The starting design is an 87-residue helical minibinder that lays its second and third helices across the strands and adjoining loops of its target, a TY-Chap central domain-containing protein from Cyanophyceae. All structures and binding outcomes here are computed, and none has been tested by experiment.

Target sequence: MKFKTSAQQICYDKIEPWVADICKDQYIPPSNLPIFIVPVGSATAMIEVLPWGETESVISAWSYVVTGADITPELMRFLLEQNFDLQFGAFSLDKDGDIRFQASLVGSSCDKNELETSVNAVLKVADDYDDRIIETWGGKRASDRLA

Starting binder sequence: MTFDELRELLDELEEFGSKILIDINRKTVKKLVEYAFEAEDPEEMAEYALVIAQLILVKAMENSDPEDVEKVEKIAKKAERYLEENS

Co-folded model of the target and the binder:
Amino acid sequence: MKFKTSAQQICYDKIEPWVADICKDQYIPPSNLPIFIVPVGSATAMIEVLPWGETESVISAWSYVVTGADITPELMRFLLEQNFDLQFGAFSLDKDGDIRFQASLVGSSCDKNELETSVNAVLKVADDYDDRIIETWGGKRASDRLA
Amino acid sequence: MTFDELRELLDELEEFGSKILIDINRKTVKKLVEYAFEAEDPEEMAEYALVIAQLILVKAMENSDPEDVEKVEKIAKKAERYLEENS
């Protein structure tokens, strides 16, 4: 496995058994990559272990929620209001305007409970919010492949 | 397997992902392919090809074309074989 820093490798080795326990059978087997892929329901969560300078790491858990929604001021306000109310993680837009939900943790200080809480928040939000957004602002989960 | 051949396998996986997966998982596969190309390392690219193929197979719907599923399985085996030979 090719890590850019030893801190990244230390973090990956620490959380690997926790990810295996948290995700059980819904988890693509570990590879030589600094990522874990967690297919859950209709969504897929990603857990990345990223370098942060030479001595630290970041754990980034995220999932796409909706693609192709109409990014109106009203939708942007809705997402910001949800971010205010949510205890863990936040919505964001990628460069294509597609909606992600993401939580980040400091690698060195992360324990299993913090990881589990953040991963579960990402999975729950990805499942709970897709219908709400699509009903008002459109977008796609599964049904329309023509754009 | 050459660098160009790995790029072709990753491109094929993205096309199969577009045919087999729902929109958000298709976007996730597209992101993983981007990561693979950014790595610019044949062993990492083969690792990405393997995990992307596995994700497509896990998410394949019951009504997916069996020929497409079989082609994805063959790509997974090619990537796995490359990694075994280079370990």

On binder helix 2, I24 rests against target A43, Y64 and V66, N25 hydrogen-bonds to target S42 and T44, and K27 forms salt bridges with target D94, D96 and D98. On helix 3, binder V51, L55 and V58 cover a hydrophobic patch made of target I28, I37 and P39, while binder K59 hydrogen-bonds to the target backbone at G41 and A43. Mutations are always in the binder, and each design is compared with the parent sequence, meaning the best one so far.

The first design combines K27->W and Q54->F and is predicted to bind far worse. It has no reliable placement on the target, so its new contacts are unknown. Tryptophan cannot replace lysine's salt bridges to the target aspartates, a likely cost, though the larger side chain beside target I28 may also matter.

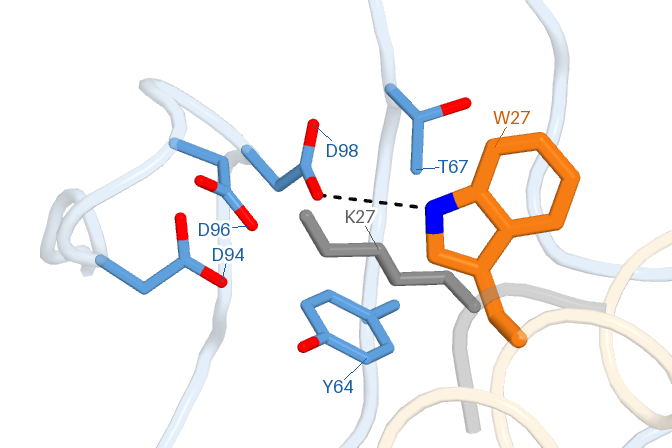
K27->W is shown with target Y64, T67, D94, D96 and D98, with the old side chain gray, the new one orange and target residues blue. Here and below, any dashes link polar atoms that lie close in one sampled model; a bond that most other predictions lack is treated as absent in the text.

V51->H with K59->V is far inferior by the score, and again no dependable complex emerges. Histidine brings polarity to a position that lay against target I28 and I37, and valine has neither the reach nor the amino group that lysine used to bond with the target backbone.

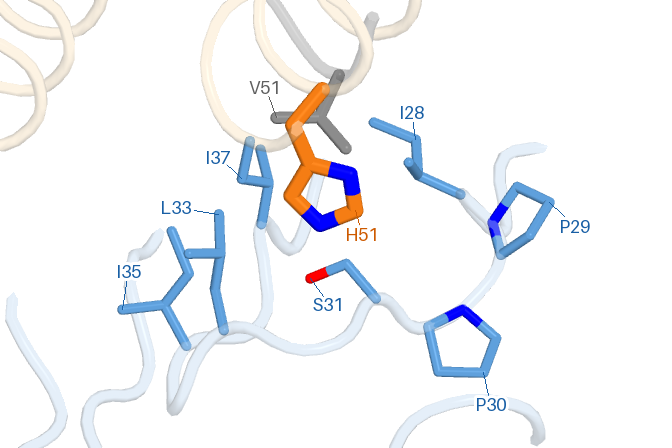
V51->H is shown among target I28, P29, S31, L33 and I37.

Pairing Y35->K with L55->E gives a design predicted to bind far worse. Its position on the target is uncertain. Binder Y35 had hydrogen-bonded to target E48, and binder L55 had nestled against target I37, P39 and T44. Burying a carboxylate in that largely nonpolar spot is plausibly expensive, but the two effects cannot be separated.

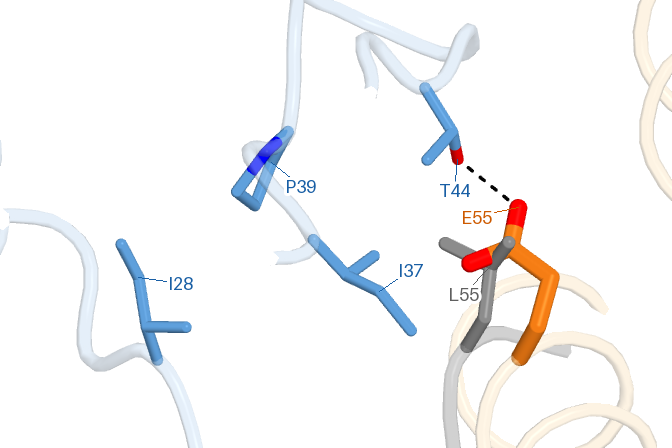
L55->E is shown with target I28, I37, P39 and T44.

The design with I24->K and R26->A is predicted to bind far better. Binder K24 keeps isoleucine's contact with target A43 and Y64 and adds a salt bridge to target D130, plus hydrogen bonds to target S42 and the A126 backbone. Lysine seems to suit a site with nonpolar walls and an acidic end. Binder position 26 has no lasting target contact before or after, which makes K24 the likelier cause without proving it. This becomes the parent sequence.

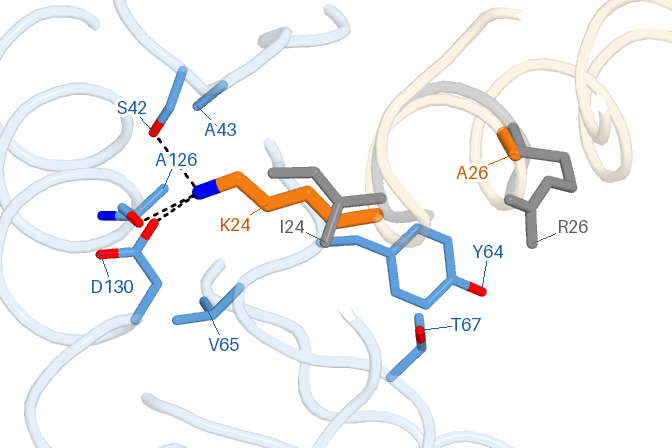
I24->K and R26->A are shown with target S42, A43, Y64, A126 and D130.

I22->N together with V51->H leaves predicted binding about the same, and the parent sequence stands. Binder N22 hydrogen-bonds to the backbone of target S42, which isoleucine only leaned on, and binder H51 keeps target I37 while bonding to target P29 and S31. Binder K24 loses target S42, perhaps offsetting these gains. Since histidine is tolerated here, suspicion for the earlier V51->H result shifts toward K59->V.

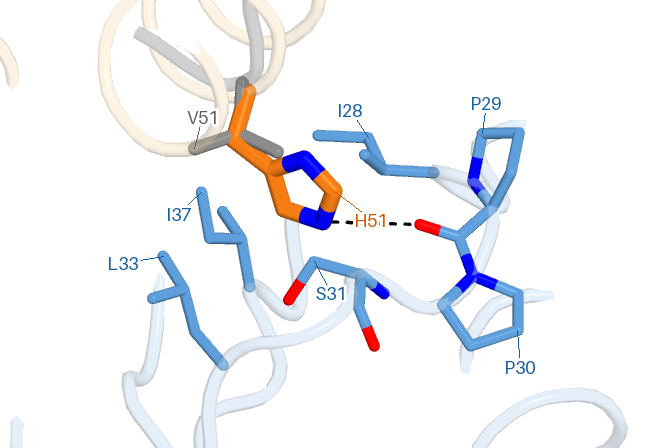
V51->H is shown beside target P29, P30, S31 and I37.

With I22->L and N25->A, the design is inferior by the score. Binder L22 moves from target S42 and A142 to D144 and A147. Alanine only grazes target T44 and gives up asparagine's hydrogen bonds to target S42 and T44, which probably help hold helix 2 against that loop.

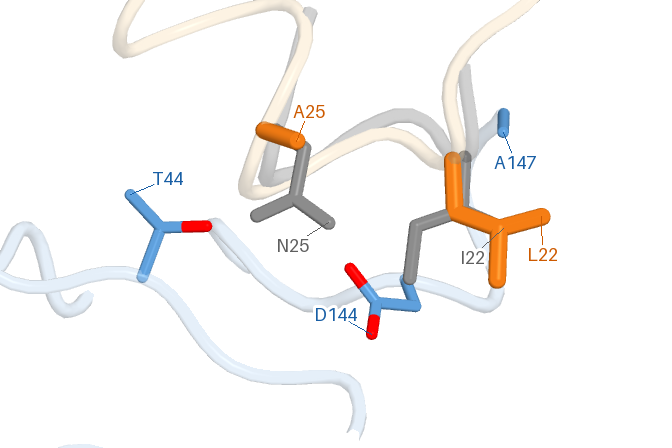
I22->L and N25->A are shown with target T44, D144 and A147, with the old binder laid onto the new pose.

A design carrying I22->N, Y35->W, E47->D and Q54->L is predicted to bind better. Binder N22 again bonds to the target S42 backbone. Binder W35 gives up tyrosine's hydrogen bond to target E48 but lies against both E48 and W62 of the target. Binder D47 loses the hydrogen bond to target N32 and adds contact with target S31, and binder L54 offers target I28 a nonpolar partner. No single mutation can be credited, and all four enter the parent sequence.

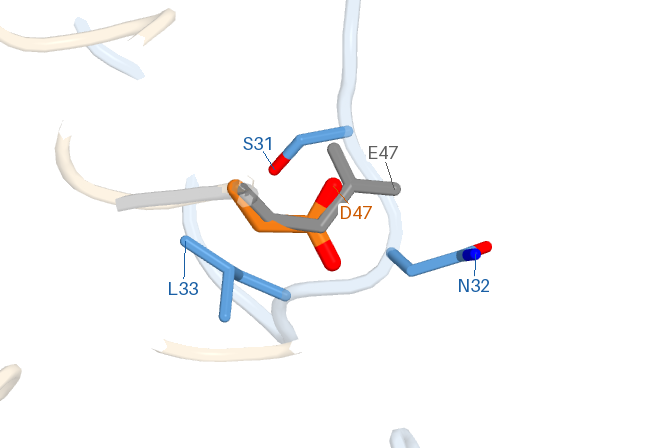
E47->D is shown with target S31, N32 and L33.

K31->R alone is about level by the score and is not kept. Lysine lay against target W62, whereas arginine sits near the like charge of target K95. That looks unfavorable, so the contacts do not explain the unchanged result.

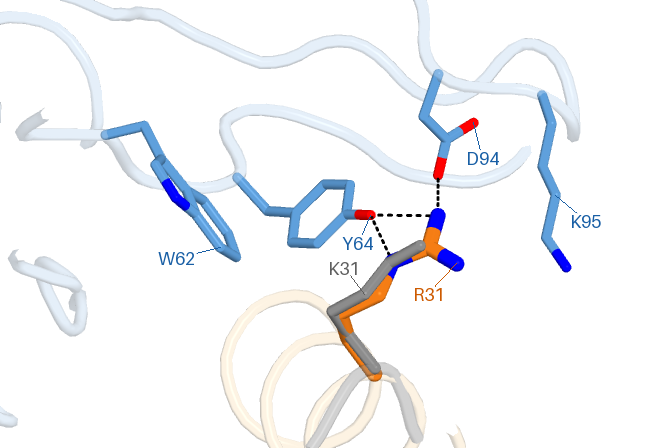
K31->R is shown with target W62, Y64, D94 and K95.

The combination of L32->V, E34->Q, L55->F and K59->Q is predicted to bind worse. Binder F55 keeps leucine's partners, but the shorter V32 scarcely reaches target M46, and binder Q34 only brushes target D96. Binder Q59 loses lysine's hydrogen bonds to the target backbone at P39, G41 and A43. That is a plausible main cost, since an ammonium group suits a cluster of backbone carbonyls.

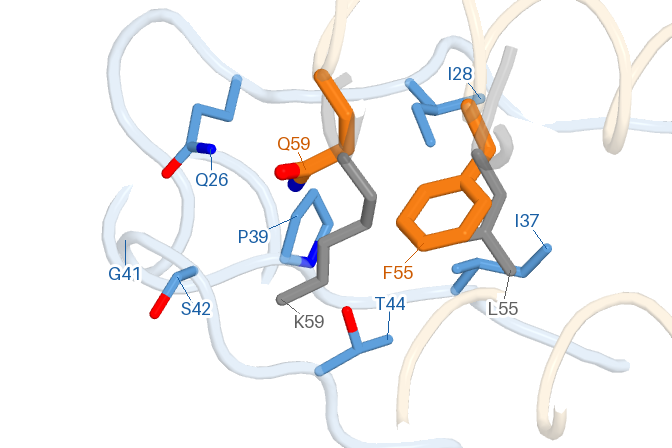
K59->Q and L55->F are shown with target I28, I37, P39, G41 and T44.

D23->E, K24->W, N25->R and E44->Q together are far inferior by the score, and no trustworthy bound arrangement is found. Bulky replacements probably disrupt both the salt bridge from binder K24 to target D130 and the close hydrogen bonds from binder N25 to target S42 and T44.

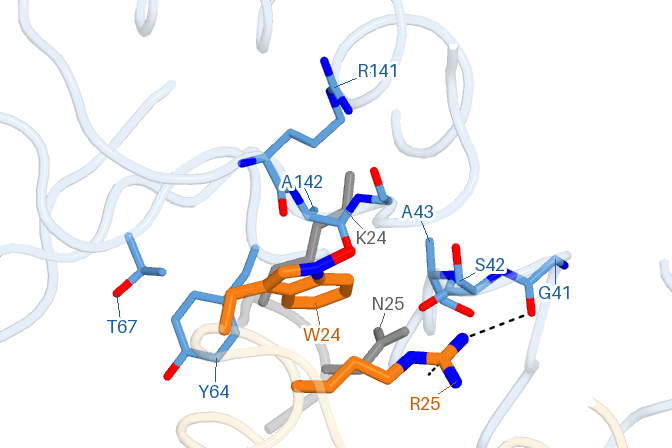
K24->W and N25->R are shown with target S42, A43, Y64, R141 and A142.

The single mutation D23->P is superior by the score. Aspartate only skimmed target T67, while proline sits against target K140 and A142, and neighboring binder N22 gains hydrogen bonds to the target A147 backbone. Proline is well suited to the start of a helix and may steady this corner against the target's C-terminal tail. It joins the parent sequence.

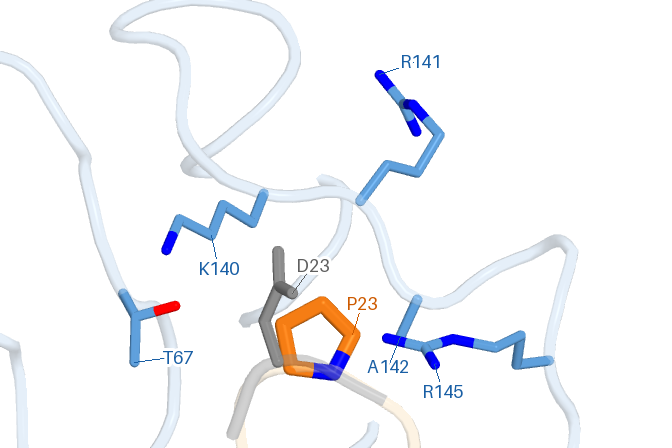
D23->P is shown with target T67, K140, R141, A142 and R145.

L32->Y plus Y48->L is predicted to bind worse. Binder Y32 extends beyond target M46 to I35 and W62 and hydrogen-bonds to target E48, while binder L48 still meets target L33. However, binder W35 loses target E48 and W62, suggesting that the tyrosine gains its contacts at a neighbor's expense.

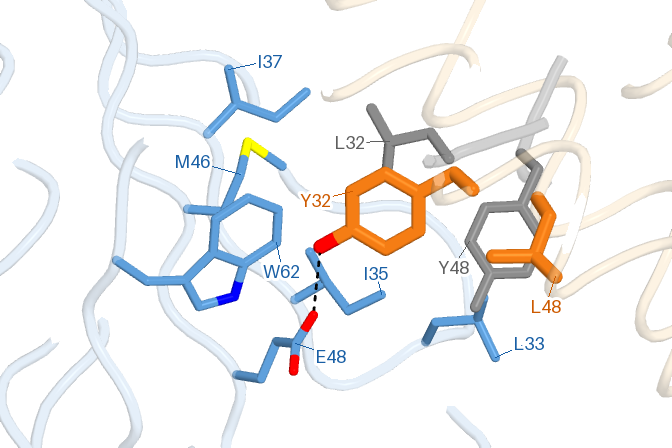
L32->Y and Y48->L are shown with target L33, I35, M46, E48 and W62.

The design with L21->F, K27->M, L32->I and L54->K is far inferior by the score. Binder F21 gains contact with the target's tail, and binder I32 keeps target M46. Methionine at binder position 27 still lies along target Y64 and T67 but forfeits the salt bridges to target D94, D96 and D98, while binder K54 puts a charge by hydrophobic target I28. The lost bridges are a likely cause, consistent with the K27->W design.

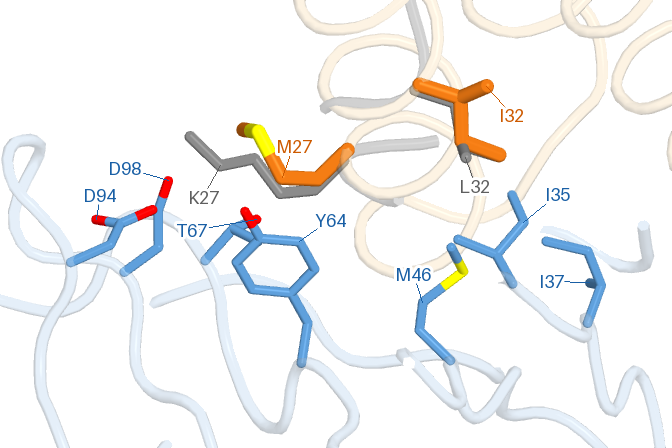
K27->M and L32->I are shown with target M46, Y64, T67, D94 and D98.

Introducing K19->Q, L21->K, W35->F and E44->M yields a design predicted to bind far worse. Binder F35 retains target E48 and W62, and binder M44 settles onto target L33. Binder Q19 loses a faint contact with target R145, binder K21 brushes target R141, and binder N22 lets go of target A147. A looser hold on the tail may contribute, but the contacts do not account for so large a drop.

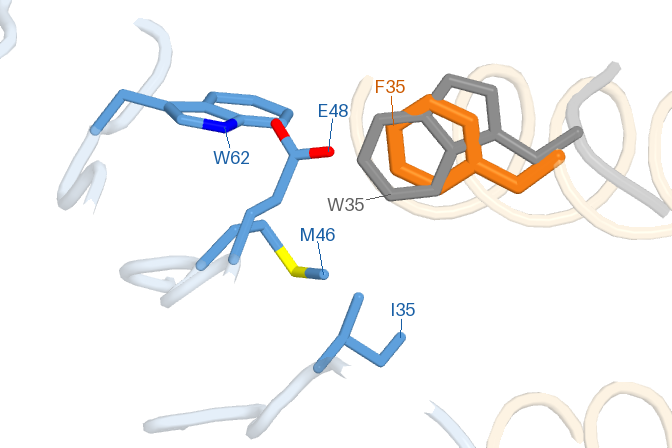
W35->F is shown with target I35, M46, E48 and W62.

L83->I makes no appreciable difference to predicted binding, so the parent sequence stays. Either side chain, out on binder helix 4, makes only glancing contact with target S31.

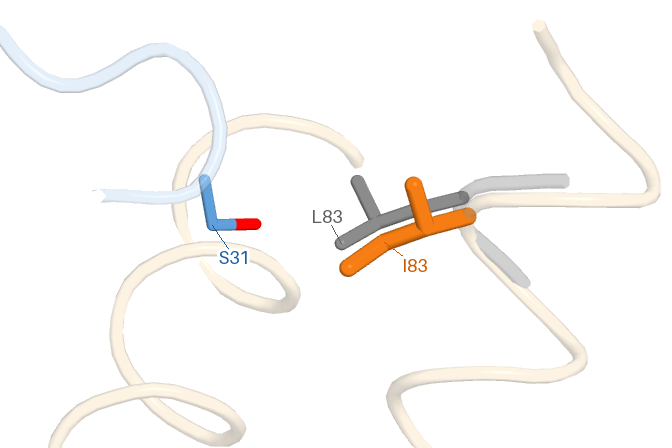
L83->I is shown with target S31.

L21->A with K59->R is inferior by the score. Binder position 21 remains marginal to the interface. Arginine keeps the bonds to the target backbone at G41 and A43 and trades the one at target P39 for one to target T44. It no longer touches target A147, and neither does binder N22, so the cost may again lie at the tail.

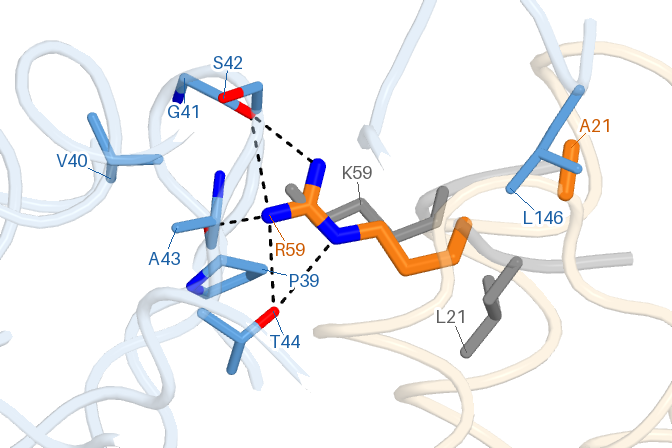
K59->R and L21->A are shown with target P39, G41, A43, T44 and L146.

A design with K24->V and T28->W is predicted to bind worse. Where threonine touched target M46, tryptophan spreads over target T44 to M46 and W62 to Y64. Valine, however, abandons target D130 and A126 for target R141 and A142, and binder N22 loses its bond to target S42. The broader packing apparently does not repay those polar losses.

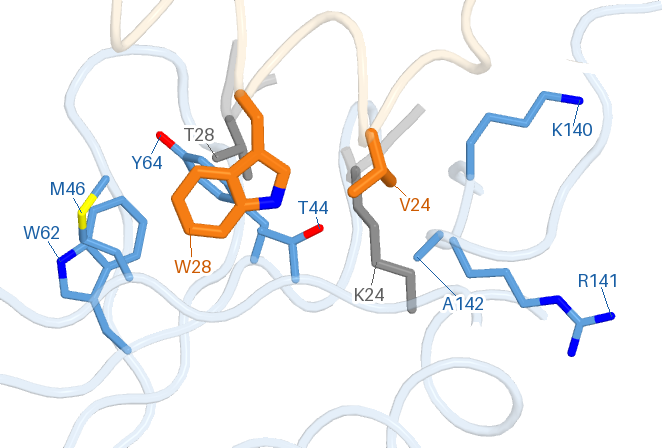
K24->V and T28->W are shown with target T44, M46, W62, Y64, R141 and A142.

The best design overall carries I22->N, D23->P, I24->K, R26->A, Y35->W, E47->D and Q54->L. It is predicted to bind far better than the starting design, and its interface is modelled with confidence.

Final binder sequence: MTFDELRELLDELEEFGSKILNPKNAKTVKKLVEWAFEAEDPEEMADYALVIALLILVKAMENSDPEDVEKVEKIAKKAERYLEENS

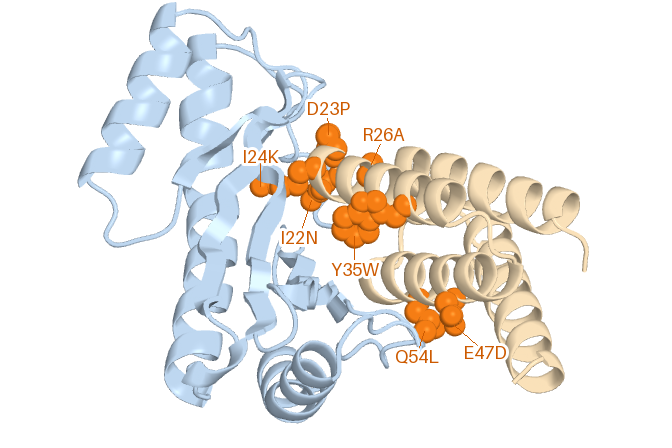
The whole final complex is shown with the target pale blue, the binder pale orange and the side chains that differ from the start as orange spheres.

For this target, the predictions favor a set of polar anchors beside a modest hydrophobic patch. They favor lysine at binder position 27 for target D94, D96 and D98, lysine at 24 for target D130 and the A126 backbone, and asparagine at 25 with lysine at 59 for the target loop from P39 to T44. Proline at binder position 23, the only gain isolated by a single mutation, works with asparagine at 22 to engage the target's tail.

The best modelled interface also uses aliphatic side chains at binder positions 51, 54, 55 and 58 over target I28, I37 and P39, leucine at 32 against target M46, and tryptophan at 35 against target E48 and W62. Binder positions 31 and 83 accept conservative changes, and 51 appears to tolerate histidine. The predictions argue against replacing the anchors, putting charge at binder 54 or 55, crowding binder W35 from position 32, or loosening the hold on target A147, although each of these warnings rests on designs with several mutations at once.